Side-chain replacements in a minibinder against a TetR-type protein

An asparagine stood out at this site, a polar residue on a helical surface made largely of leucines and aromatic rings. It belonged to the target, an HTH tetR-type domain-containing protein, and the starting design was a helical minibinder of 77 residues. All structures and binding effects described here were inferred by computation, and none was observed in an experiment.

Target sequence, possibly one domain of the protein: MFQKAFLNLDKEKQDELLNKAMQLFIDHKYEDVTIKLILETLSLHPATFYRYFKDKDDLYYVMLCNVSQKKKDFLKNDGQEYVYELMVRDNTAEPLNELEVKFVKTVINLPVDVLLHLYLDLFKDESIAIFKDSLRRLRYDGKLRPDIDDDLIAFIYATVQFNLILFYREAGIEEEDLQLKVRKYFDKFFLHGLIKDSEYEE

Starting binder sequence: NKIDKLIEVYLKVLKKKVDRNLPKDISNILFLIASIMFYIKFSPSEESKKHIEELEKISSKNPKANDFFKLLKEIFS

Structure prediction before any mutation:
């Protein structure tokens, strides 16, 4: 969430600062973005910057949360069924503009320690909750194998999904290929292990 | 290699959380233990024995972490 001092700016100024900051993180590796570069890009005095943001990590974190919430708000119109469809099917309409899409993609290139802290603090528990909702749907539809422990399986899901992304990144796979490869292997392996044999139409 | 360096980052974060010993951190502690075992299993190296020993040492400081490490060690054996 943005600090009160930032929210007190008029909307046009807020958008100007955020667009410049997003472009900065798109154009540079995270570790190469310094406070000096941020101040120059945003045309801010250090005192003004620190009234708005704690540090570089806070700036990035708050922007990422804001953009991610925008996408979540769009998706929740379809409710829980839409979350299940994201696991099984292709994307729906994109609610984010081109700059925001490019900004979100920078997450995959973050330093390991930054990415790990973001995941642990922001995304892990939500990913587990979303996956458990998908298991509940499969169970309601009668597709889920007997003897599935929802808590354990959701934990394994979150563990594998996140760590496969880092594994493929260290192999040098491009971002789009990495996302598709992670989805392909994960969906085949995990769904095959979770649904009843009769659903494979053998 | 790069995977060994990744494991070392995870071990450092795990140690800090275990030393802090907050109940809210237990889910993240278990996640980190599982993640480290995953990387060791699927990318073994000359450093694997060292990393497992460090993981065991850290995990032993918390009863739930220790139980989970032992379970994973059995599963991945």
């Amino acid at each position: 969430m943005f600090q009160k001092a930032f929210l007190n700016l008029d909307k046009e100024k807020q958008d100007e600062l955020l667009n410049k900051a997003m472009q900065l993180f798109i154009d540079h590796k995270y570790e190469d973005v310094t406070i000096k570069l941020i101040l120059e890009t945003l045309s801010l005095h250090p005192a003004t910057f620190y009234r708005y943001f704690k540090d570089k990590d806070d700036l990035y974190y708050v922007m990422l949360c804001n953009v991610s919430q925008k996408k979540k708000d769009f998706l929740k119109n379809d409710g829980q069924e839409y979350v299940y469809e994201l696991m099984v099917r292709d994307n729906t309409a994109e609610p984010l503009n081109e700059l925001e899409v490019k900004f979100v993609k920078t997450v995959i290139n973050l330093p390991v320690d930054v990415l790990l802290h973001l995941y642990l603090d922001l995304f892990k528990d939500e990913s587990i909750a979303i996956f458990k909702d998908s298991l509940r749907r499969l169970r309601y539809d009668g597709k889920l194998r007997p003897d599935i422990d929802d808590d354990l399986i959701a934990f394994i899901y979150a563990t594998v999904q996140f760590n496969l992304i880092l594994f493929y990144r260290e192999a040098g796979i491009e971002e789009e290929d990495l996302q598709l490869k992670v989805r392909k292997y994960f969906d085949k392996f995990f769904l095959h292990g979770l649904i009843k044999d009769s659903e494979y139409e053998e | 290699n790069k995977i060994d360096k990744l494991i070392e980052v995870y071990l450092k974060v795990l140690k800090k959380k275990v030393d802090r010993n907050l109940p809210k951190d237990i889910s993240n502690i278990l996640f980190l233990i599982a993640s480290i075992m995953f990387y060791i299993k699927f990318s073994p190296s000359e450093e694997s024995k060292k990393h497992i020993e460090e993981l065991e040492k850290i995990s032993s400081k918390n009863p739930k972490a220790n139980d989970f490490f032992k379970l994973l060690k059995e599963i991945f054996s």

In the starting model that asparagine, target N163, was hydrogen bonded to binder Y10 from helix 1 and to binder S35 and Y39 from helix 2. Each design was made from the best one so far, called the current lead.

Design 1 carried F31P and S43A, and its predicted affinity was lower than that of the start. Binder F31, in helix 2, had been nested among target Y119, L120, K124, F155, T159 and F162, while the loop residue S43 only grazed target F167. The variant could not be placed reliably on the target. Proline removes the ring and tends to break a helix, which made it the likelier cause, although the replacements were not separated.

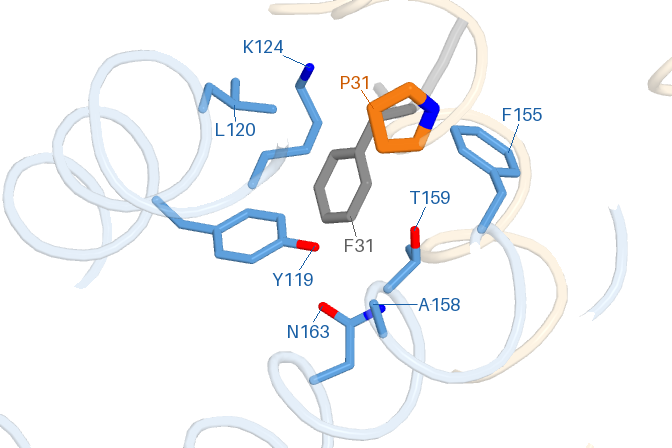
F31P near target Y119, L120, F155 and T159, with the old side chain in gray, the new one in orange and target residues in blue. These views use one predicted model apiece and draw its polar contacts as dashes; the description keeps to bonds found in a majority of the models.

Design 2 combined Y10V, N28V, F31Y and F38L, and predicted affinity came out far lower. In the current lead, binder Y10 lay against target L116 and L166, binder N28 met L120 and hydrogen bonded to K124, and binder F38 rested on N163 and L164. No dependable binding arrangement emerged for the variant. The valines could not make side-chain hydrogen bonds, and a hydroxyl at position 31 may have suited its largely nonpolar surroundings poorly, but no single replacement could be blamed.

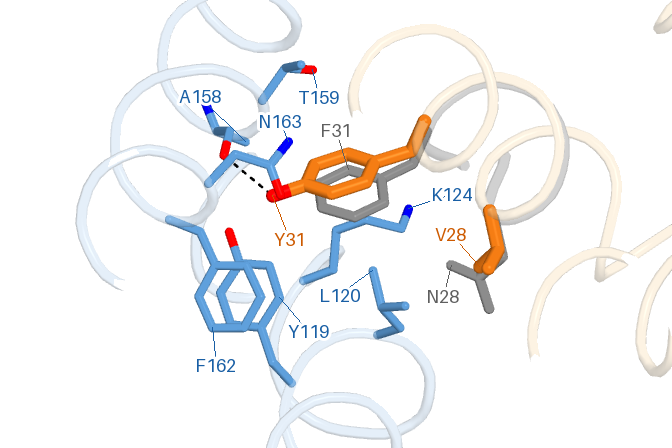
F31Y and N28V with target Y119, L120, K124 and F162.

With V9K, design 3 left predicted affinity about unchanged. Binder V9, in helix 1, had touched target V112 and D113. The lysine kept only V112, and elsewhere binder L6 picked up target E170. A salt bridge to D113 might have been expected, but none appeared in the model, a reminder that nearby opposite charges need not pair. The valine stayed.

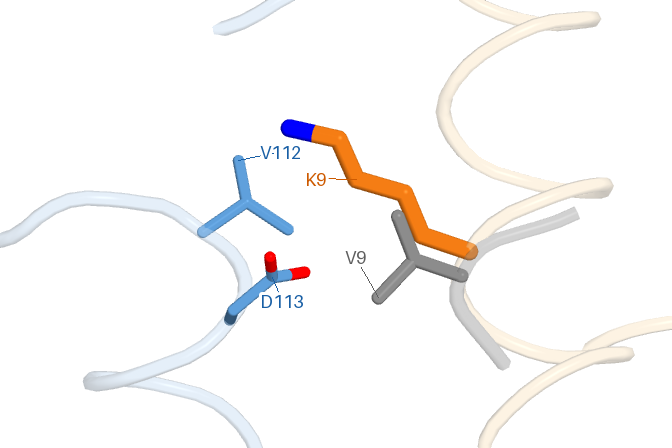
V9K beside target V112 and D113.

Y10I, V13Q, L30F and S35T together gave design 4 a far lower predicted affinity. Binder V13 had contacted target L116, binder L30 had contacted target F155, and Y10 and S35 had both been partners of target N163. The new complex was too uncertain to read. Isoleucine and threonine branch close to the backbone and might have crowded the area around N163, though the polar glutamine or the larger ring at position 30 could also have mattered.

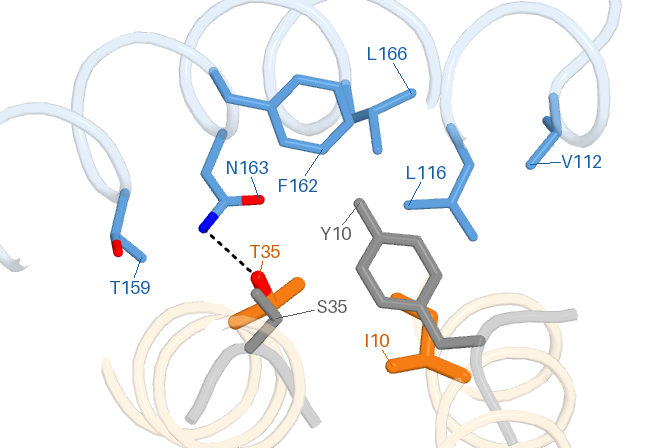
Y10I and S35T with target L116, F162, N163 and L166.

Design 5 made the single replacement Y10Q, with essentially no change in predicted affinity. The tyrosine's hydrogen bond to target N163 and its ring contacts with L116 and L166 gave way to faint glutamine contacts with the same residues. The tyrosine thus seemed less important than it looked, and its loss alone was unlikely to explain designs 2 and 4. The start remained the current lead.

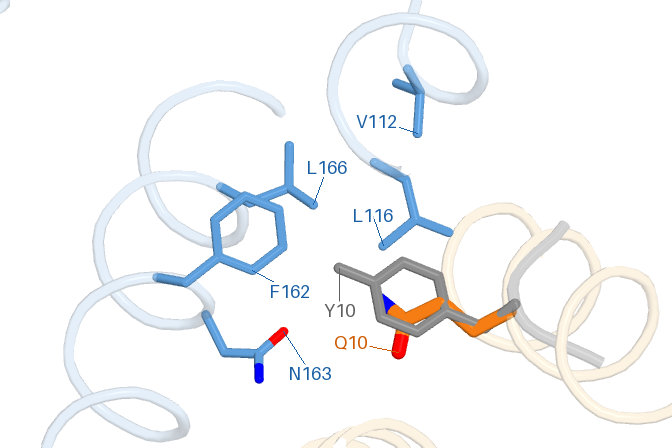
Y10Q facing target L116, N163 and L166.

For design 6, with K5N and Y39I, predicted affinity was higher. Binder position 5, in helix 1, had no lasting contact with the target before or after. Binder Y39 had leaned on target N163 and F167 and hydrogen bonded to both the side chain and backbone of N163, whereas isoleucine only brushed N163. These contacts did not explain the gain, and neither replacement was tested alone. Both were carried forward in the current lead.

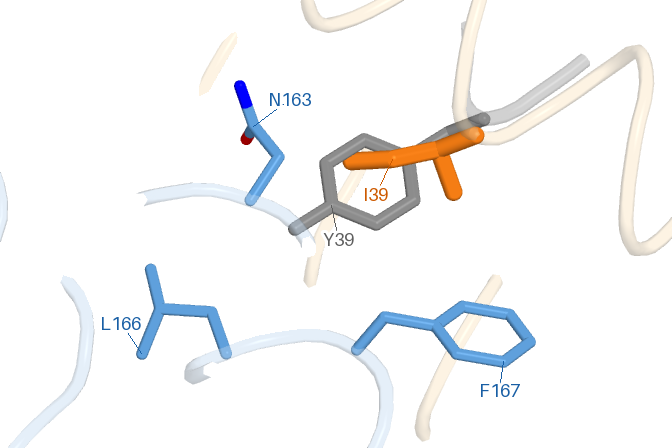
Y39I near target N163, L166 and F167.

Design 7 introduced S35D and F42Y and was far lower in predicted affinity. Both sat in binder helix 2, where S35 had hydrogen bonded to target N163 and F42 had lightly touched target F167. The variant had no trustworthy placement. A carboxylate is costly to take out of water without a positive partner, so aspartate at the interface was a plausible cause, though a part for F42Y could not be excluded.

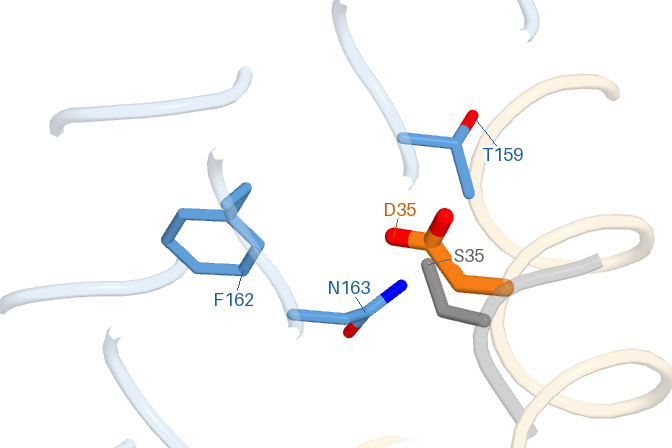
S35D with target T159, F162 and N163.

I39F, alone in design 8, gave a higher predicted affinity. Where isoleucine had hardly reached target N163, phenylalanine lay against both N163 and F167. It recovered the ring contacts of the original tyrosine without the hydrogen bonds, which suggested that a flat nonpolar surface with enough reach suited this spot. Design 8 became the current lead.

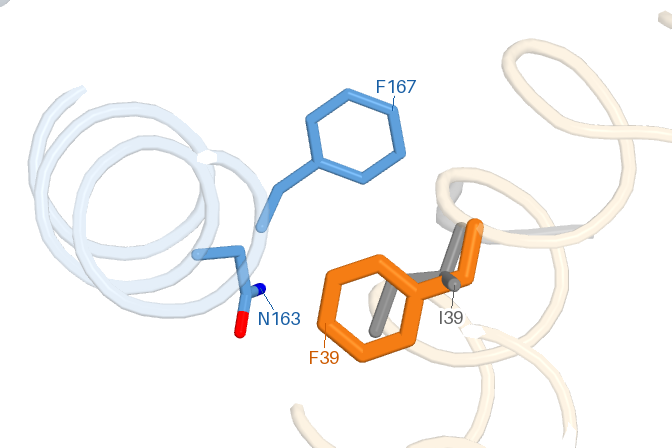
I39F beside target N163 and F167.

Design 9 tried S27W, and predicted affinity was lower. Binder S27, in helix 2, had made a hydrogen bond to target K124. Tryptophan gave that up for contact with target F155 alone, apparently too little to repay the loss of the polar interaction.

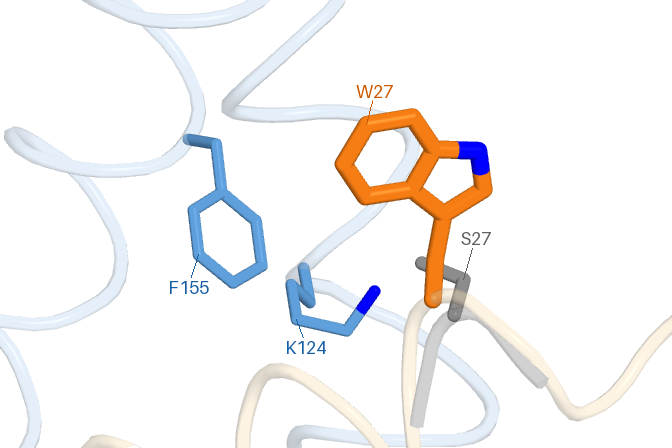
S27W with target K124 and F155.

Pairing S27W with L30M in design 10 also put predicted affinity lower than the current lead's. The tryptophan again traded the bond to target K124 for contact with F155. One helical turn along, methionine only skimmed F155, which leucine had met more fully. The more flexible neighbour did not rescue the tryptophan, and design 8 was kept.

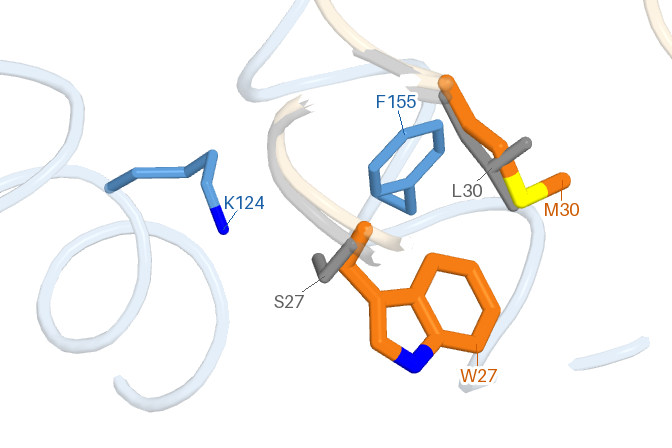
S27W and L30M with target K124 and F155.

Design 11 brought together I3Y, S27W, N28S and L30M, and its predicted affinity was higher. In helix 1, binder Y3 kept the isoleucine's contacts with target F167 and E170 and added a hydrogen bond to the F167 backbone. Binder W27 lacked the serine's hydrogen bond but now lay among target K124, I128, F155 and A158. Binder S28 still touched target L120 while losing the asparagine's bond to K124, and M30 held the contact with F155.

The rest of the interface shifted too. Binder K2 reached target A171 and hydrogen bonded to its backbone, and binder Y10 gained V112, while binder F31 drew away from K124 and F155 and binder F38 from L164. Since this design differed from design 10 only by I3Y and N28S, one or both of those made the difference. Perhaps the smaller serine let the tryptophan settle deeper, or the tyrosine adjusted how the binder sat. All four replacements passed into the current lead.

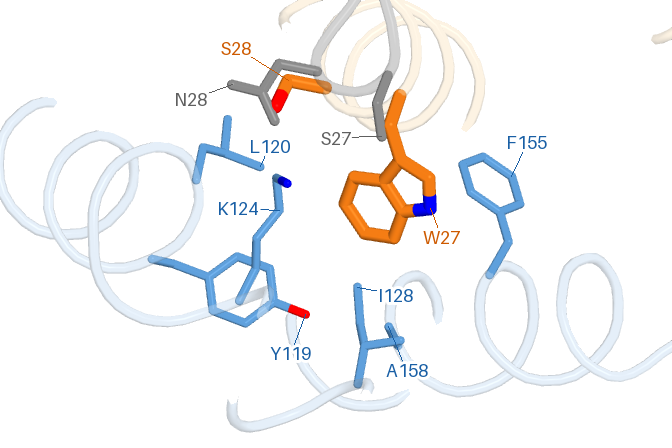
S27W and N28S with target L120, K124, I128, F155 and A158.

Design 12 made the reversions Y3I and W27S, leaving predicted affinity far lower. Isoleucine touched target F167, E170 and A171 but could not bond to the F167 backbone. Serine regained its bond to target K124 at the cost of the tryptophan's broad contact. Binder K2 lost A171 and Y10 lost V112, although binder F31 recovered K124 and S43 met F167. With S28 and M30 present, then, Y3, W27 or both appeared to matter greatly.

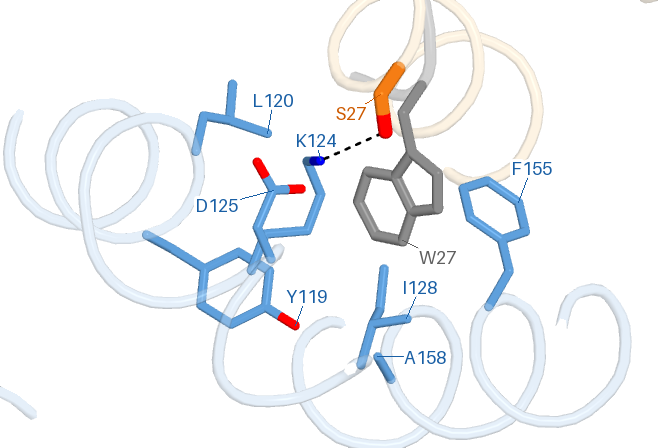
W27S with target K124, I128, F155 and A158.

For design 13, carrying Y10Q, L32K, S35V and F38Y, predicted affinity was far lower as well. In the current lead, binder Y10 touched target V112, L116 and L166 and, like S35, bonded to N163. Binder L32 lay against target L116 and L120, and F38 just reached F167. The variant's position on the target was unresolved. Y10Q had been tolerated in the starting design, so suspicion fell more on a charge placed against leucines and on the lost hydroxyl at position 35, though neither was isolated.

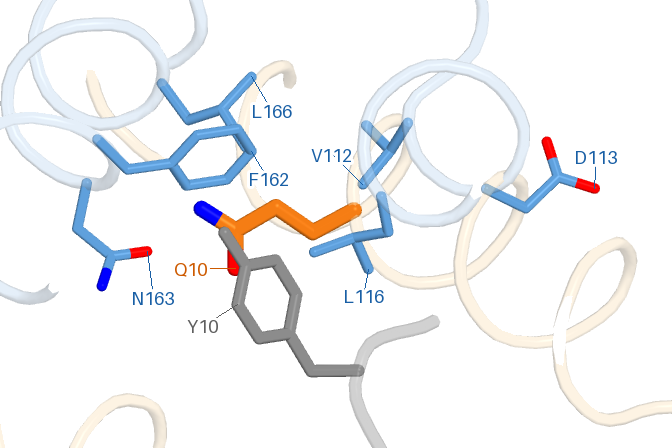
Y10Q, with the variant laid onto the earlier design's pose, near target V112, L116, N163 and L166.

K2R, V13S, A34E and F68Y took design 14 to a much lower predicted affinity. Arginine, in the binder's opening loop, kept the backbone bond to target A171 but lost E170. Contact with target L116 faded at position 13, as did contact with target F155 at position 68 in helix 4. Binder A34 had touched F155, and glutamate there met both F155 and T159, while elsewhere binder F42 gained F167. Thinner nonpolar contact and a charge pressed against an aromatic ring could each have contributed.

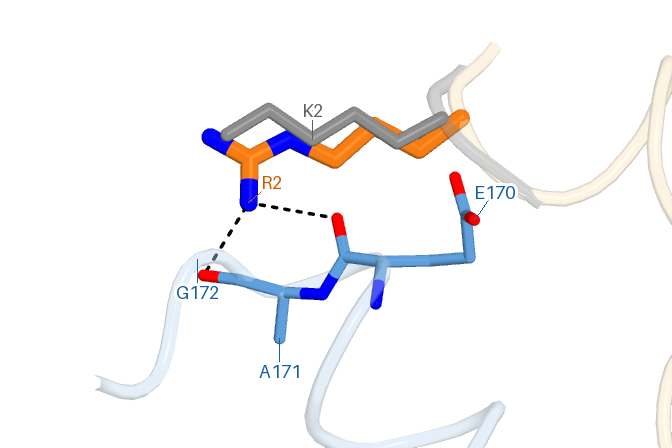
K2R beside target E170, A171 and G172.

Design 15 changed only F38V and had a lower predicted affinity. The phenylalanine, in binder helix 2, had made glancing contact with target F167, and valine made no consistent contact at all. So small a difference hardly explained the result. The ring may have supported the binder's own fold, or valine may have suited the helix less well.

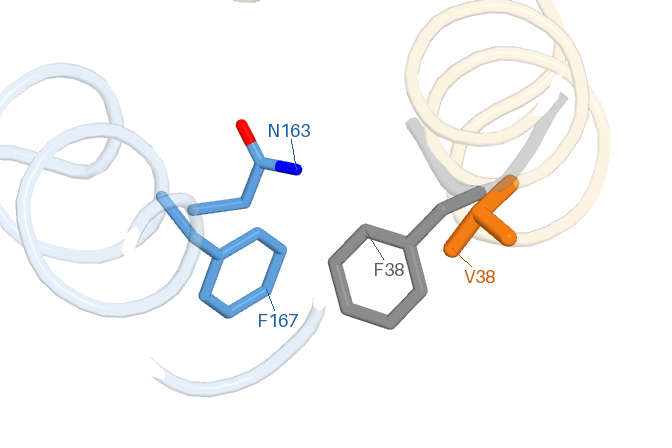
F38V near target N163 and F167.

With V13L and F31M, design 16 was far lower in predicted affinity. Binder V13 had touched target L116, and binder F31 had sat among target Y119, L120, T159 and F162. No reliable complex was obtained for the variant. Both replacements were nonpolar, which suggested that shape mattered too: methionine may have filled the ring's place poorly, or leucine may have been too large beside L116.

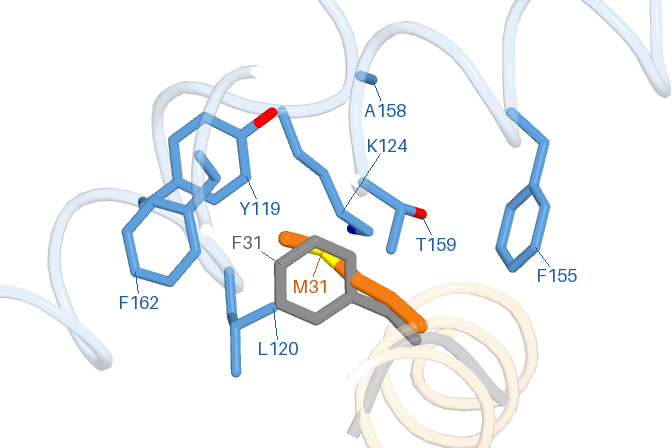
F31M with target Y119, L120, T159 and F162.

The best design overall was design 11, with a confidently modelled interface and a predicted affinity far higher than the start's. It differed from the start by I3Y, K5N, S27W, N28S, L30M and Y39F.

Final binder sequence: NKYDNLIEVYLKVLKKKVDRNLPKDIWSIMFLIASIMFFIKFSPSEESKKHIEELEKISSKNPKANDFFKLLKEIFS

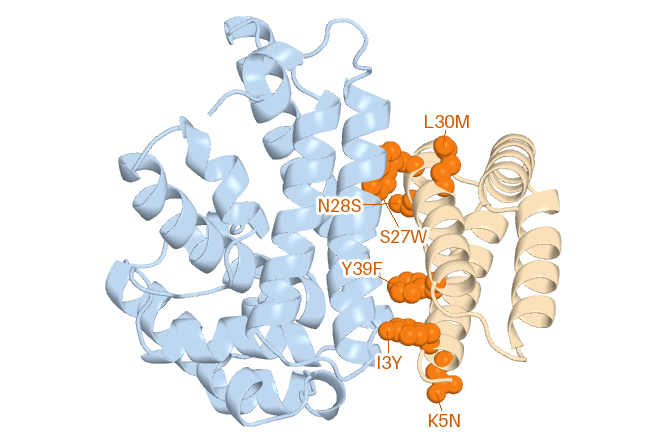
The whole final complex, with the target in pale blue, the binder in pale orange and the side chains that differ from the start as orange spheres.

Against this target, the predictions favored a largely nonpolar face on binder helix 2. F31 sat among target Y119, L120, T159 and F162, L32 covered L116 and L120, and M30 and A34 joined F68 from helix 4 around target F155. Phenylalanine was preferred to isoleucine at binder position 39, against N163 and F167, and to valine at 38. Tryptophan at 27 was favored only in the company of Y3, S28 and M30, where it reached target I128 and A158 while Y3 bonded to the F167 backbone. A small, neutral serine at 35 partnered target N163, and in the final model binder K2 bonded to the A171 backbone and binder K17 formed a salt bridge with D121. Binder positions 9 and 10 had tolerated lysine and glutamine, respectively, in the starting design.

The predictions disfavored every design that replaced binder V13, F31 or S35, and those that put a charge at 32 or 34. Those replacements always came with others, so they marked places for caution without proving any one residue essential. Overall, the predictions favored well-fitted rings and an uncharged centre to the interface, and a hydrogen bond in the model did not by itself show that a residue was needed.